Substitutions in a minibinder against a Bacillus immunity protein 63 domain-containing protein

The starting design was a 63-residue minibinder that laid two helices against an immunity protein 63 domain-containing protein from Bacillus. All structures and binding outcomes described here were computed, and none was measured in an assay.

Target sequence: MKQIQQKDELMKRIGTFLQKTSLPRDIYEPYIARPFQTTGFFDDLSPYIEIVQNGYILIQYERGVQVLHKRTTEADEVIYWILEDTIFLTVYLDMMKKYQVDNIHTHLPSDPSIHKQIVDRVNESFRAIGGLYEKWHHEGKRATIETQAKK

Starting binder sequence: GLEELRAELLRQIPTVVFSKKKAFYARLAGRPDSPKKVAFFERQMEIAQRKVRALQAAIAALQ

Predicted structure:
Amino acid sequence: MKQIQQKDELMKRIGTFLQKTSLPRDIYEPYIARPFQTTGFFDDLSPYIEIVQNGYILIQYERGVQVLHKRTTEADEVIYWILEDTIFLTVYLDMMKKYQVDNIHTHLPSDPSIHKQIVDRVNESFRAIGGLYEKWHHEGKRATIETQAKK
Amino acid sequence: GLEELRAELLRQIPTVVFSKKKAFYARLAGRPDSPKKVAFFERQMEIAQRKVRALQAAIAALQ
């Protein structure tokens, strides 16, 4: 029987992995706890995690409709789910700051150079973490989770 | 109140960025339904951006 990790354990592990990256801590740190909040804002596309007696539930909503619901017993899937979103969020917000654009009212330019920089920094971050999460990133595990959860 | 407006503003920031993420990867996938998915998520992004603009204006009026 696999031991179910609680919120504090999962958050500590996520934080430790993010500290291995070159990503700015001041950007990602507020988002480590966000997936575990219990008060519903169910149209924000954020990742949500529910810890239950026998495992974990990965949850996502679009416009108030639950579009992702996946049960797992693997803490590693929970950590990967959060890392993948948090890494992307941090890269994108840091790039907006680098290009001196309003990070809320505008968007980064849609040119191939900026898109490549985003992808490169996400890949670099997973490479710095290494191990299972780097492997899963390269295998496209995020898309696999989303395909399996759509039922 | 001012605290409620600030809390709502912080909830809308992830919606903007995650909508951009969904559109980004939909475009990169290059599937037959990619243009439809991109349009869907860009519309969600724009709605969230308008909410942010309105919230920032309301906060400024109270300061």

On binder helix 1, V17, F18 and F24 met a largely nonpolar target surface that included L45, F88, L89, Y92 and I118. Binder K21 formed salt bridges with target E84 and D85, and binder K22 with target E146. Helix 2 ran past the target loops bearing R63, I104 and H105. Each variant was built on and compared with the current lead, initially this design.

The first variant combined I47V and Q56F in helix 2. Binder I47 had no stable target contact, while Q56 hydrogen-bonded to target H105. The predicted interaction with the target was essentially unaffected, and neither substitution was kept. F56 rested against target N103, and V47 stayed out of steady contact. The new packing may have offset the lost hydrogen bond.

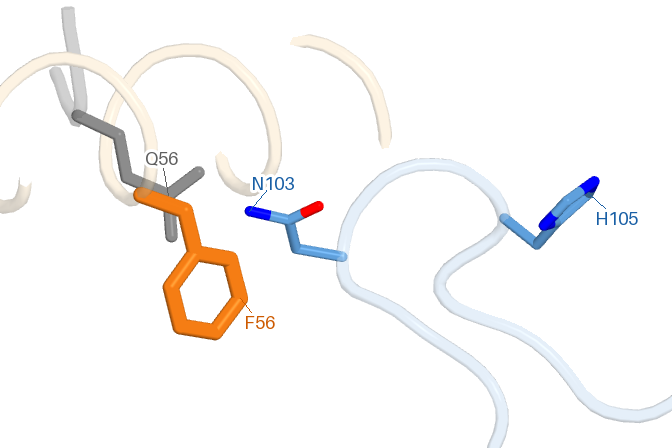
Q56F near target N103 and H105, with the old side chain gray, the new one orange and target residues blue. Here and below, any dashes link polar atoms that lie close in one sampled model; the text follows the consensus of the predictions, so the two can differ.

I13P and S19G were introduced together in helix 1, where I13 lay against target I104 and S19 grazed target L45. As a result of the pair, predicted affinity fell sharply, and both were dropped. The variant could not be placed reliably on the target. Proline lacks the backbone NH used in helical hydrogen bonding and glycine adds flexibility, so either could have destabilized the helix.

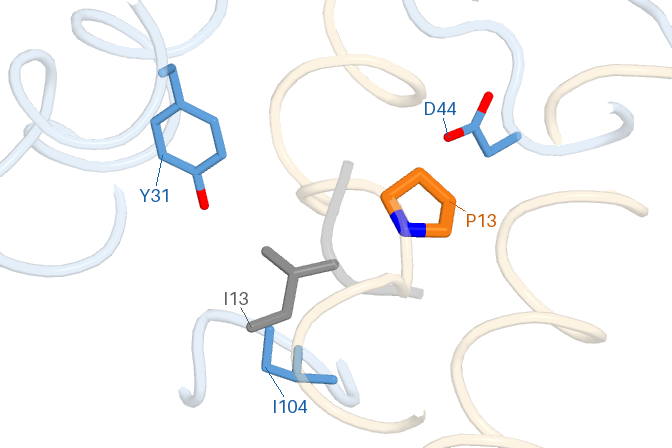
I13P, laid onto the earlier design's pose, with target Y31, D44 and I104.

R11T replaced a helix 1 arginine that leaned on target F41. With it present, the binder's modelled hold stayed about the same, and the starting design remained the current lead. The shorter threonine only brushed target R34, F41 and D43, suggesting that the arginine's packing contributed little in this background.

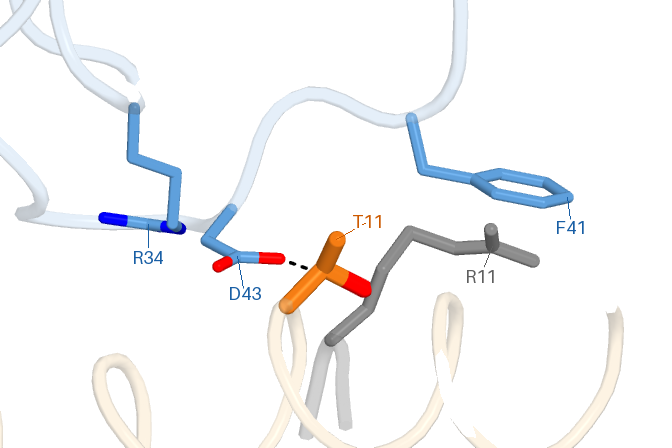
R11T with target R34, F41 and D43.

M45V shortened a helix 2 residue that had no persistent contact with the target. The substitution enhanced predicted affinity, and this variant became the current lead. V45 also lacked a steady partner, but binder R11 gained packing with target R34 and a salt bridge to D43, and binder P14 met target Y31. Binder K22 lost its hydrogen bond to target Q60. The benefit was probably indirect, with the smaller side chain letting the helices settle differently.

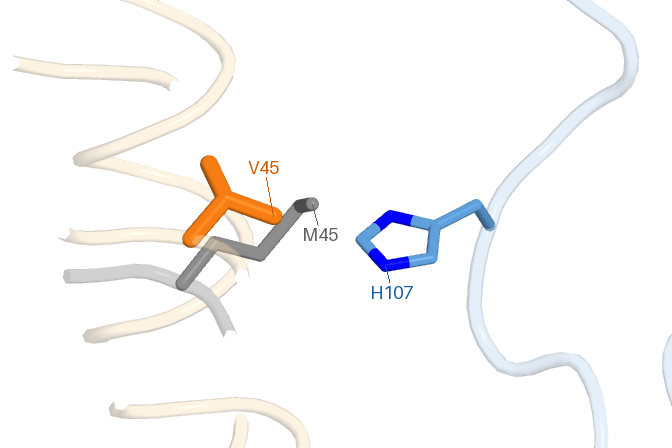
M45V with target H107.

P14Q and F24Y were paired in helix 1. P14 had touched target Y31 and L89, and F24 had sat among target F88, H115, I118 and V119. The computed interaction suffered greatly, and the pair was not retained. No dependable bound arrangement emerged. Both substitutions brought polar groups to mostly nonpolar surfaces, where burial may have been costly, but their effects could not be separated.

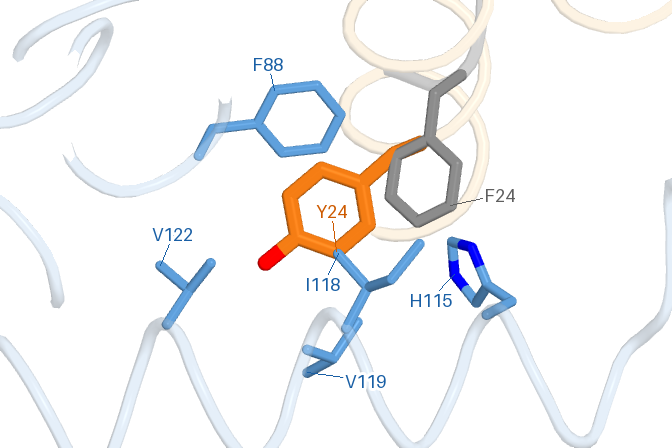
F24Y with target F88, H115, I118, V119 and V122.

P14L changed only the proline that lay against target Y31 and L89. As a result, predicted affinity decreased, and proline was kept. Leucine preserved those contacts and also reached target R34. However, binder L10 lost its backbone hydrogen bond to that arginine, and binder R11 lost both its packing there and its salt bridge to target D43. The larger side chain appeared to displace its neighbors' interactions.

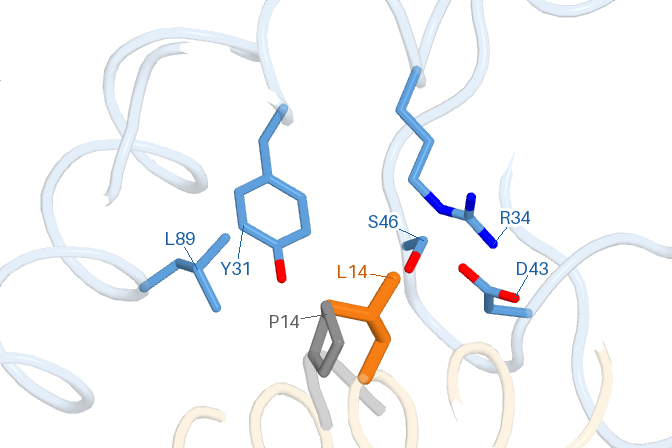
P14L with target Y31, R34, D43, S46 and L89.

Another variant carried V17E and Q49M. Binder V17 had nestled against target F88, L89, Y92 and L93, while binder Q49 hydrogen-bonded to target H107. With both substitutions present, the expected hold on the target was little changed, and neither was adopted. E17 hydrogen-bonded to target Y31 and N103, and M49 lay along target I104, H105 and T106. These contacts may have compensated for the valine's lost packing, or one substitution may have masked the other.

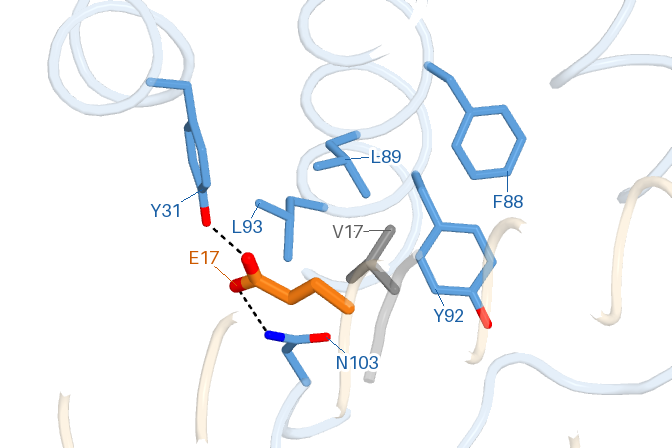
V17E with target Y31, F88, L89, Y92, L93 and N103.

F18S removed a helix 1 aromatic ring surrounded by target L45, S46, P47, D85 and L89. The substitution greatly reduced predicted affinity and was discarded. Of those partners, serine kept only L45, and the salt bridge from binder R11 to target D43 also disappeared. A small polar side chain probably left empty a pocket that the ring had filled.

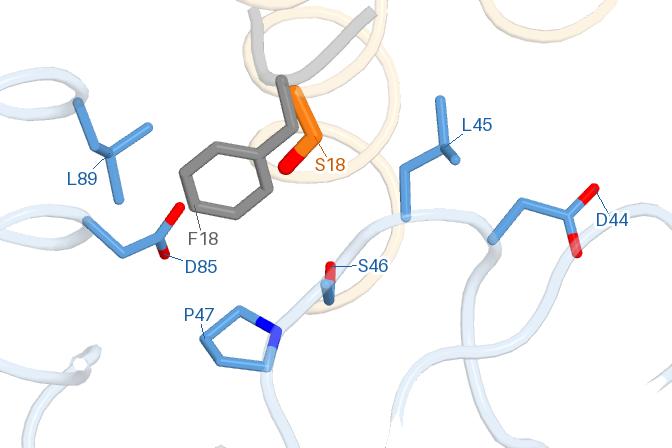
F18S with target D44, L45, S46, P47, D85 and L89.

Q49G removed the helix 2 side chain that hydrogen-bonded to target H107. The predicted interaction benefited, and the current lead now carried M45V and Q49G. Glycine only skimmed target I104 and H105, but binder V16 gained packing against target I104, and binder K20 hydrogen-bonded to that residue's backbone. Although glycine usually costs helix stability, the space it freed may have let this target loop fit better against helix 1.

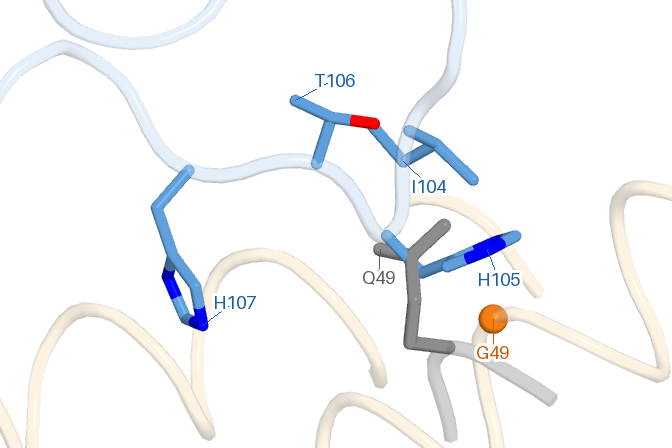
Q49G with target I104, H105, T106 and H107.

F41K put a charged side chain in place of a helix 2 ring that, in the current lead, rested on target L45 and E62. As a result, computed affinity dropped steeply, and phenylalanine was retained. K41 found no lasting partner despite the nearby acid, while binder K22 switched its salt bridge from target E146 to E62. The site seemed to need a broad nonpolar face more than a complementary charge.

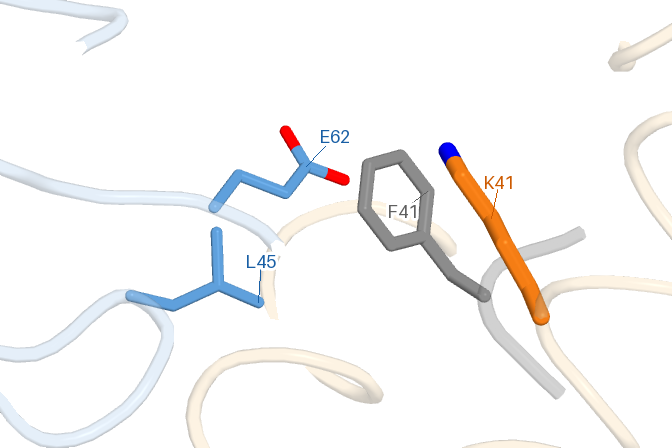
F41K with target L45 and E62.

V52L enlarged a helix 2 residue in contact with target I104. With leucine present, the binder's predicted hold loosened, so the current lead stood. L52 still touched target I104, and binder R53 gained a hydrogen bond to target H105, but binder Q12 lost one to target D43. Extra bulk against the loop may have shifted the binder enough to disturb helix 1.

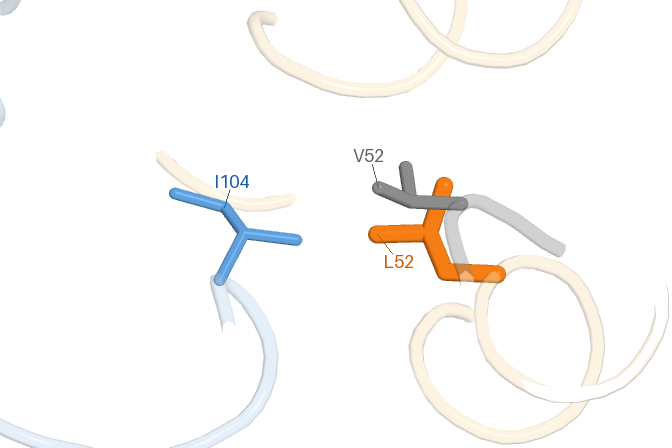
V52L with target I104.

K20R altered a helix 1 lysine that lay against target Y92 and hydrogen-bonded to the backbone of target I104 and T106. The substitution reduced modelled affinity and was not kept. Arginine stayed against target Y92 but hydrogen-bonded to Y92 and S110 instead, and binder V16 and V45 lost their packing with target I104 and H105, respectively. Although the charge was conserved, the broader guanidinium group apparently held the loop less well.

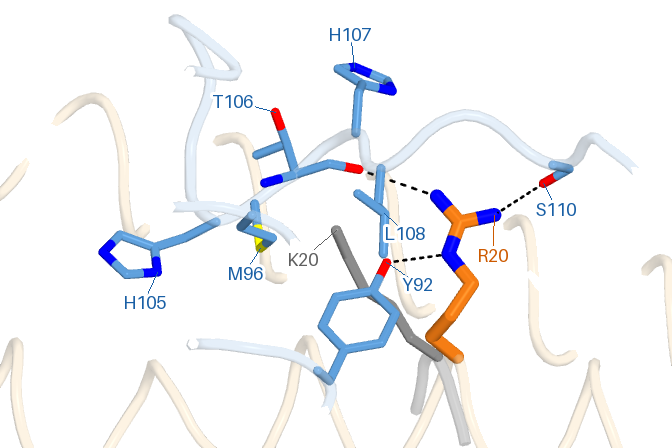
K20R with target Y92, T106, S110 and neighboring residues.

V52I added a methyl group to the binder valine beside target I104. The predicted interaction suffered severely, and valine stayed. Isoleucine maintained the local contact, yet binder L10, Q12 and T15 lost interactions with target P30, D43 and D44, respectively. As with leucine, added volume may have disturbed the seating of helix 1, though the contacts did not clearly explain why isoleucine cost more.

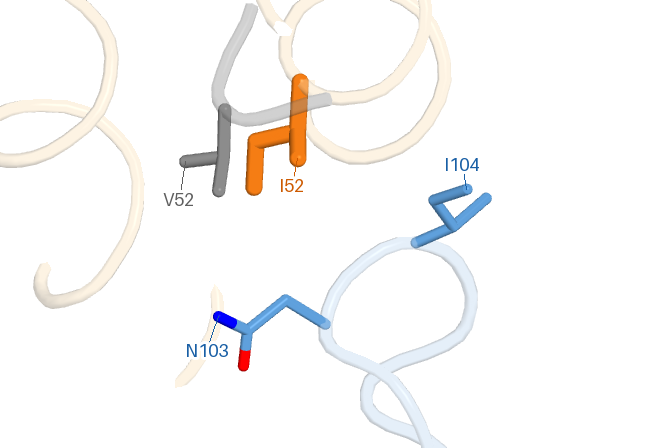
V52I with target N103 and I104.

F18S was tried again, now in the background containing Q49G, where the ring still contacted target L45, S46, P47, D85 and L89. As a result of the substitution, predicted affinity decreased, less steeply than before, and F18 was retained. Serine again reached only target L45, and binder T15 lost its hydrogen bond to the backbone of target D44. Losses in both backgrounds supported a need to fill this pocket.

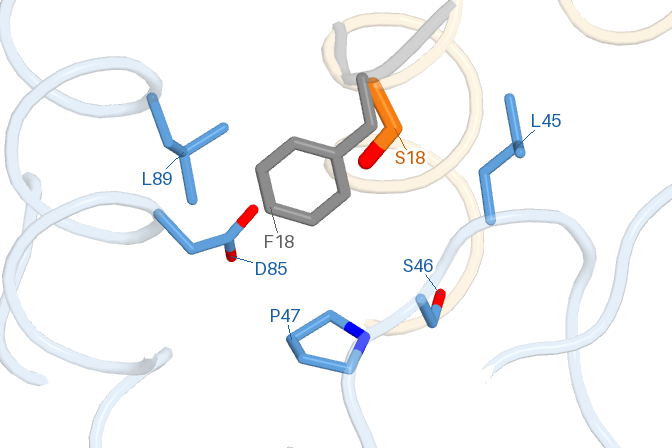
F18S with target L45, S46, P47, D85 and L89.

G49L restored a side chain where the binder's glycine lightly touched target I104 and H105. With it present, the computed hold on the target loosened, and glycine was kept. Leucine rested against target H105, while binder V45 lost contact with that histidine, and binder L10 and Q12 lost interactions with target P30 and D43. This was consistent with the loop needing room at binder position 49.

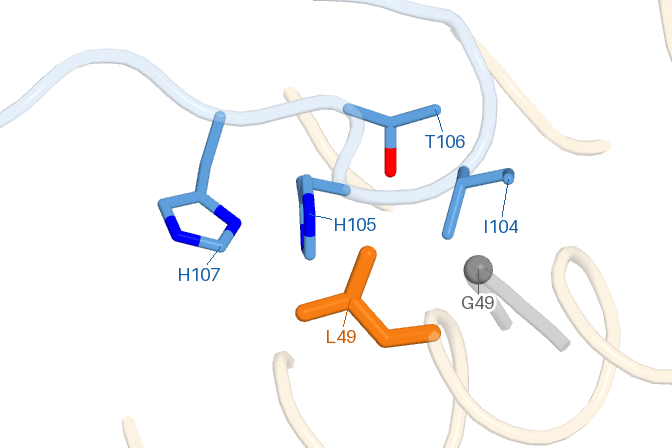
G49L with target I104, H105, T106 and H107.

F24M and V45A were made together. Binder F24 had contacted target F88, H115, I118 and V119, and binder V45 had come to lie against target H105 and H107. The pair enhanced predicted affinity and was carried forward. M24 kept the ring's partners except V119, A45 had no steady contact, and binder K20 gained packing with target H107 and a hydrogen bond to S110. Methionine's flexibility, alanine's small size or both may have helped, as neither was tested alone.

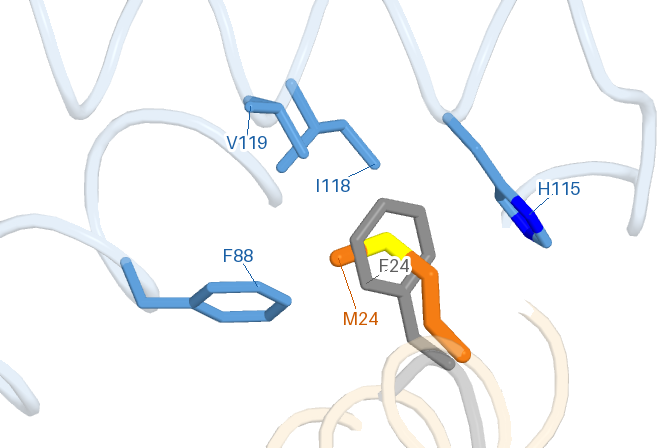
F24M with target F88, H115, I118 and V119.

This variant was the best overall. It differed from the starting design by F24M, M45A and Q49G, was predicted to bind far better, and had a confidently modelled interface.

Final binder sequence: GLEELRAELLRQIPTVVFSKKKAMYARLAGRPDSPKKVAFFERQAEIAGRKVRALQAAIAALQ

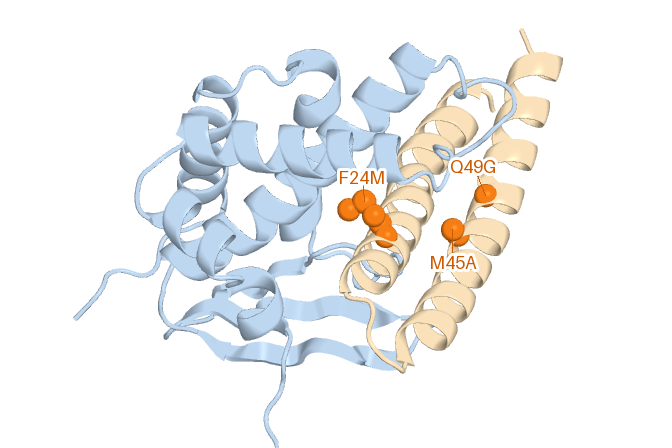
The final complex, with the target pale blue, the binder pale orange and side chains that differ from the start as orange spheres.

Taken together, the predictions favored aromatic rings at binder positions 18 and 41, the former between target L45, P47 and L89 and the latter against target L45 and E62. Binder V17 and M24 extended this nonpolar core around target F88, although glutamate at 17 was tolerated alongside Q49M. Proline was preferred to leucine at binder position 14, and lysine to arginine at 20. Binder R11, K21 and K22 supplied salt bridges to target acids, though R11 was dispensable in the starting design and K21 and K22 were never varied.

Facing the target loop from N103 to H107, the predictions favored small side chains on helix 2: valine at 45 (or alanine together with F24M), glycine at 49 and valine rather than a larger residue at 52. They disfavored added bulk on that face, serine at 18, lysine at 41, and the helix 1 pairs I13P with S19G and P14Q with F24Y.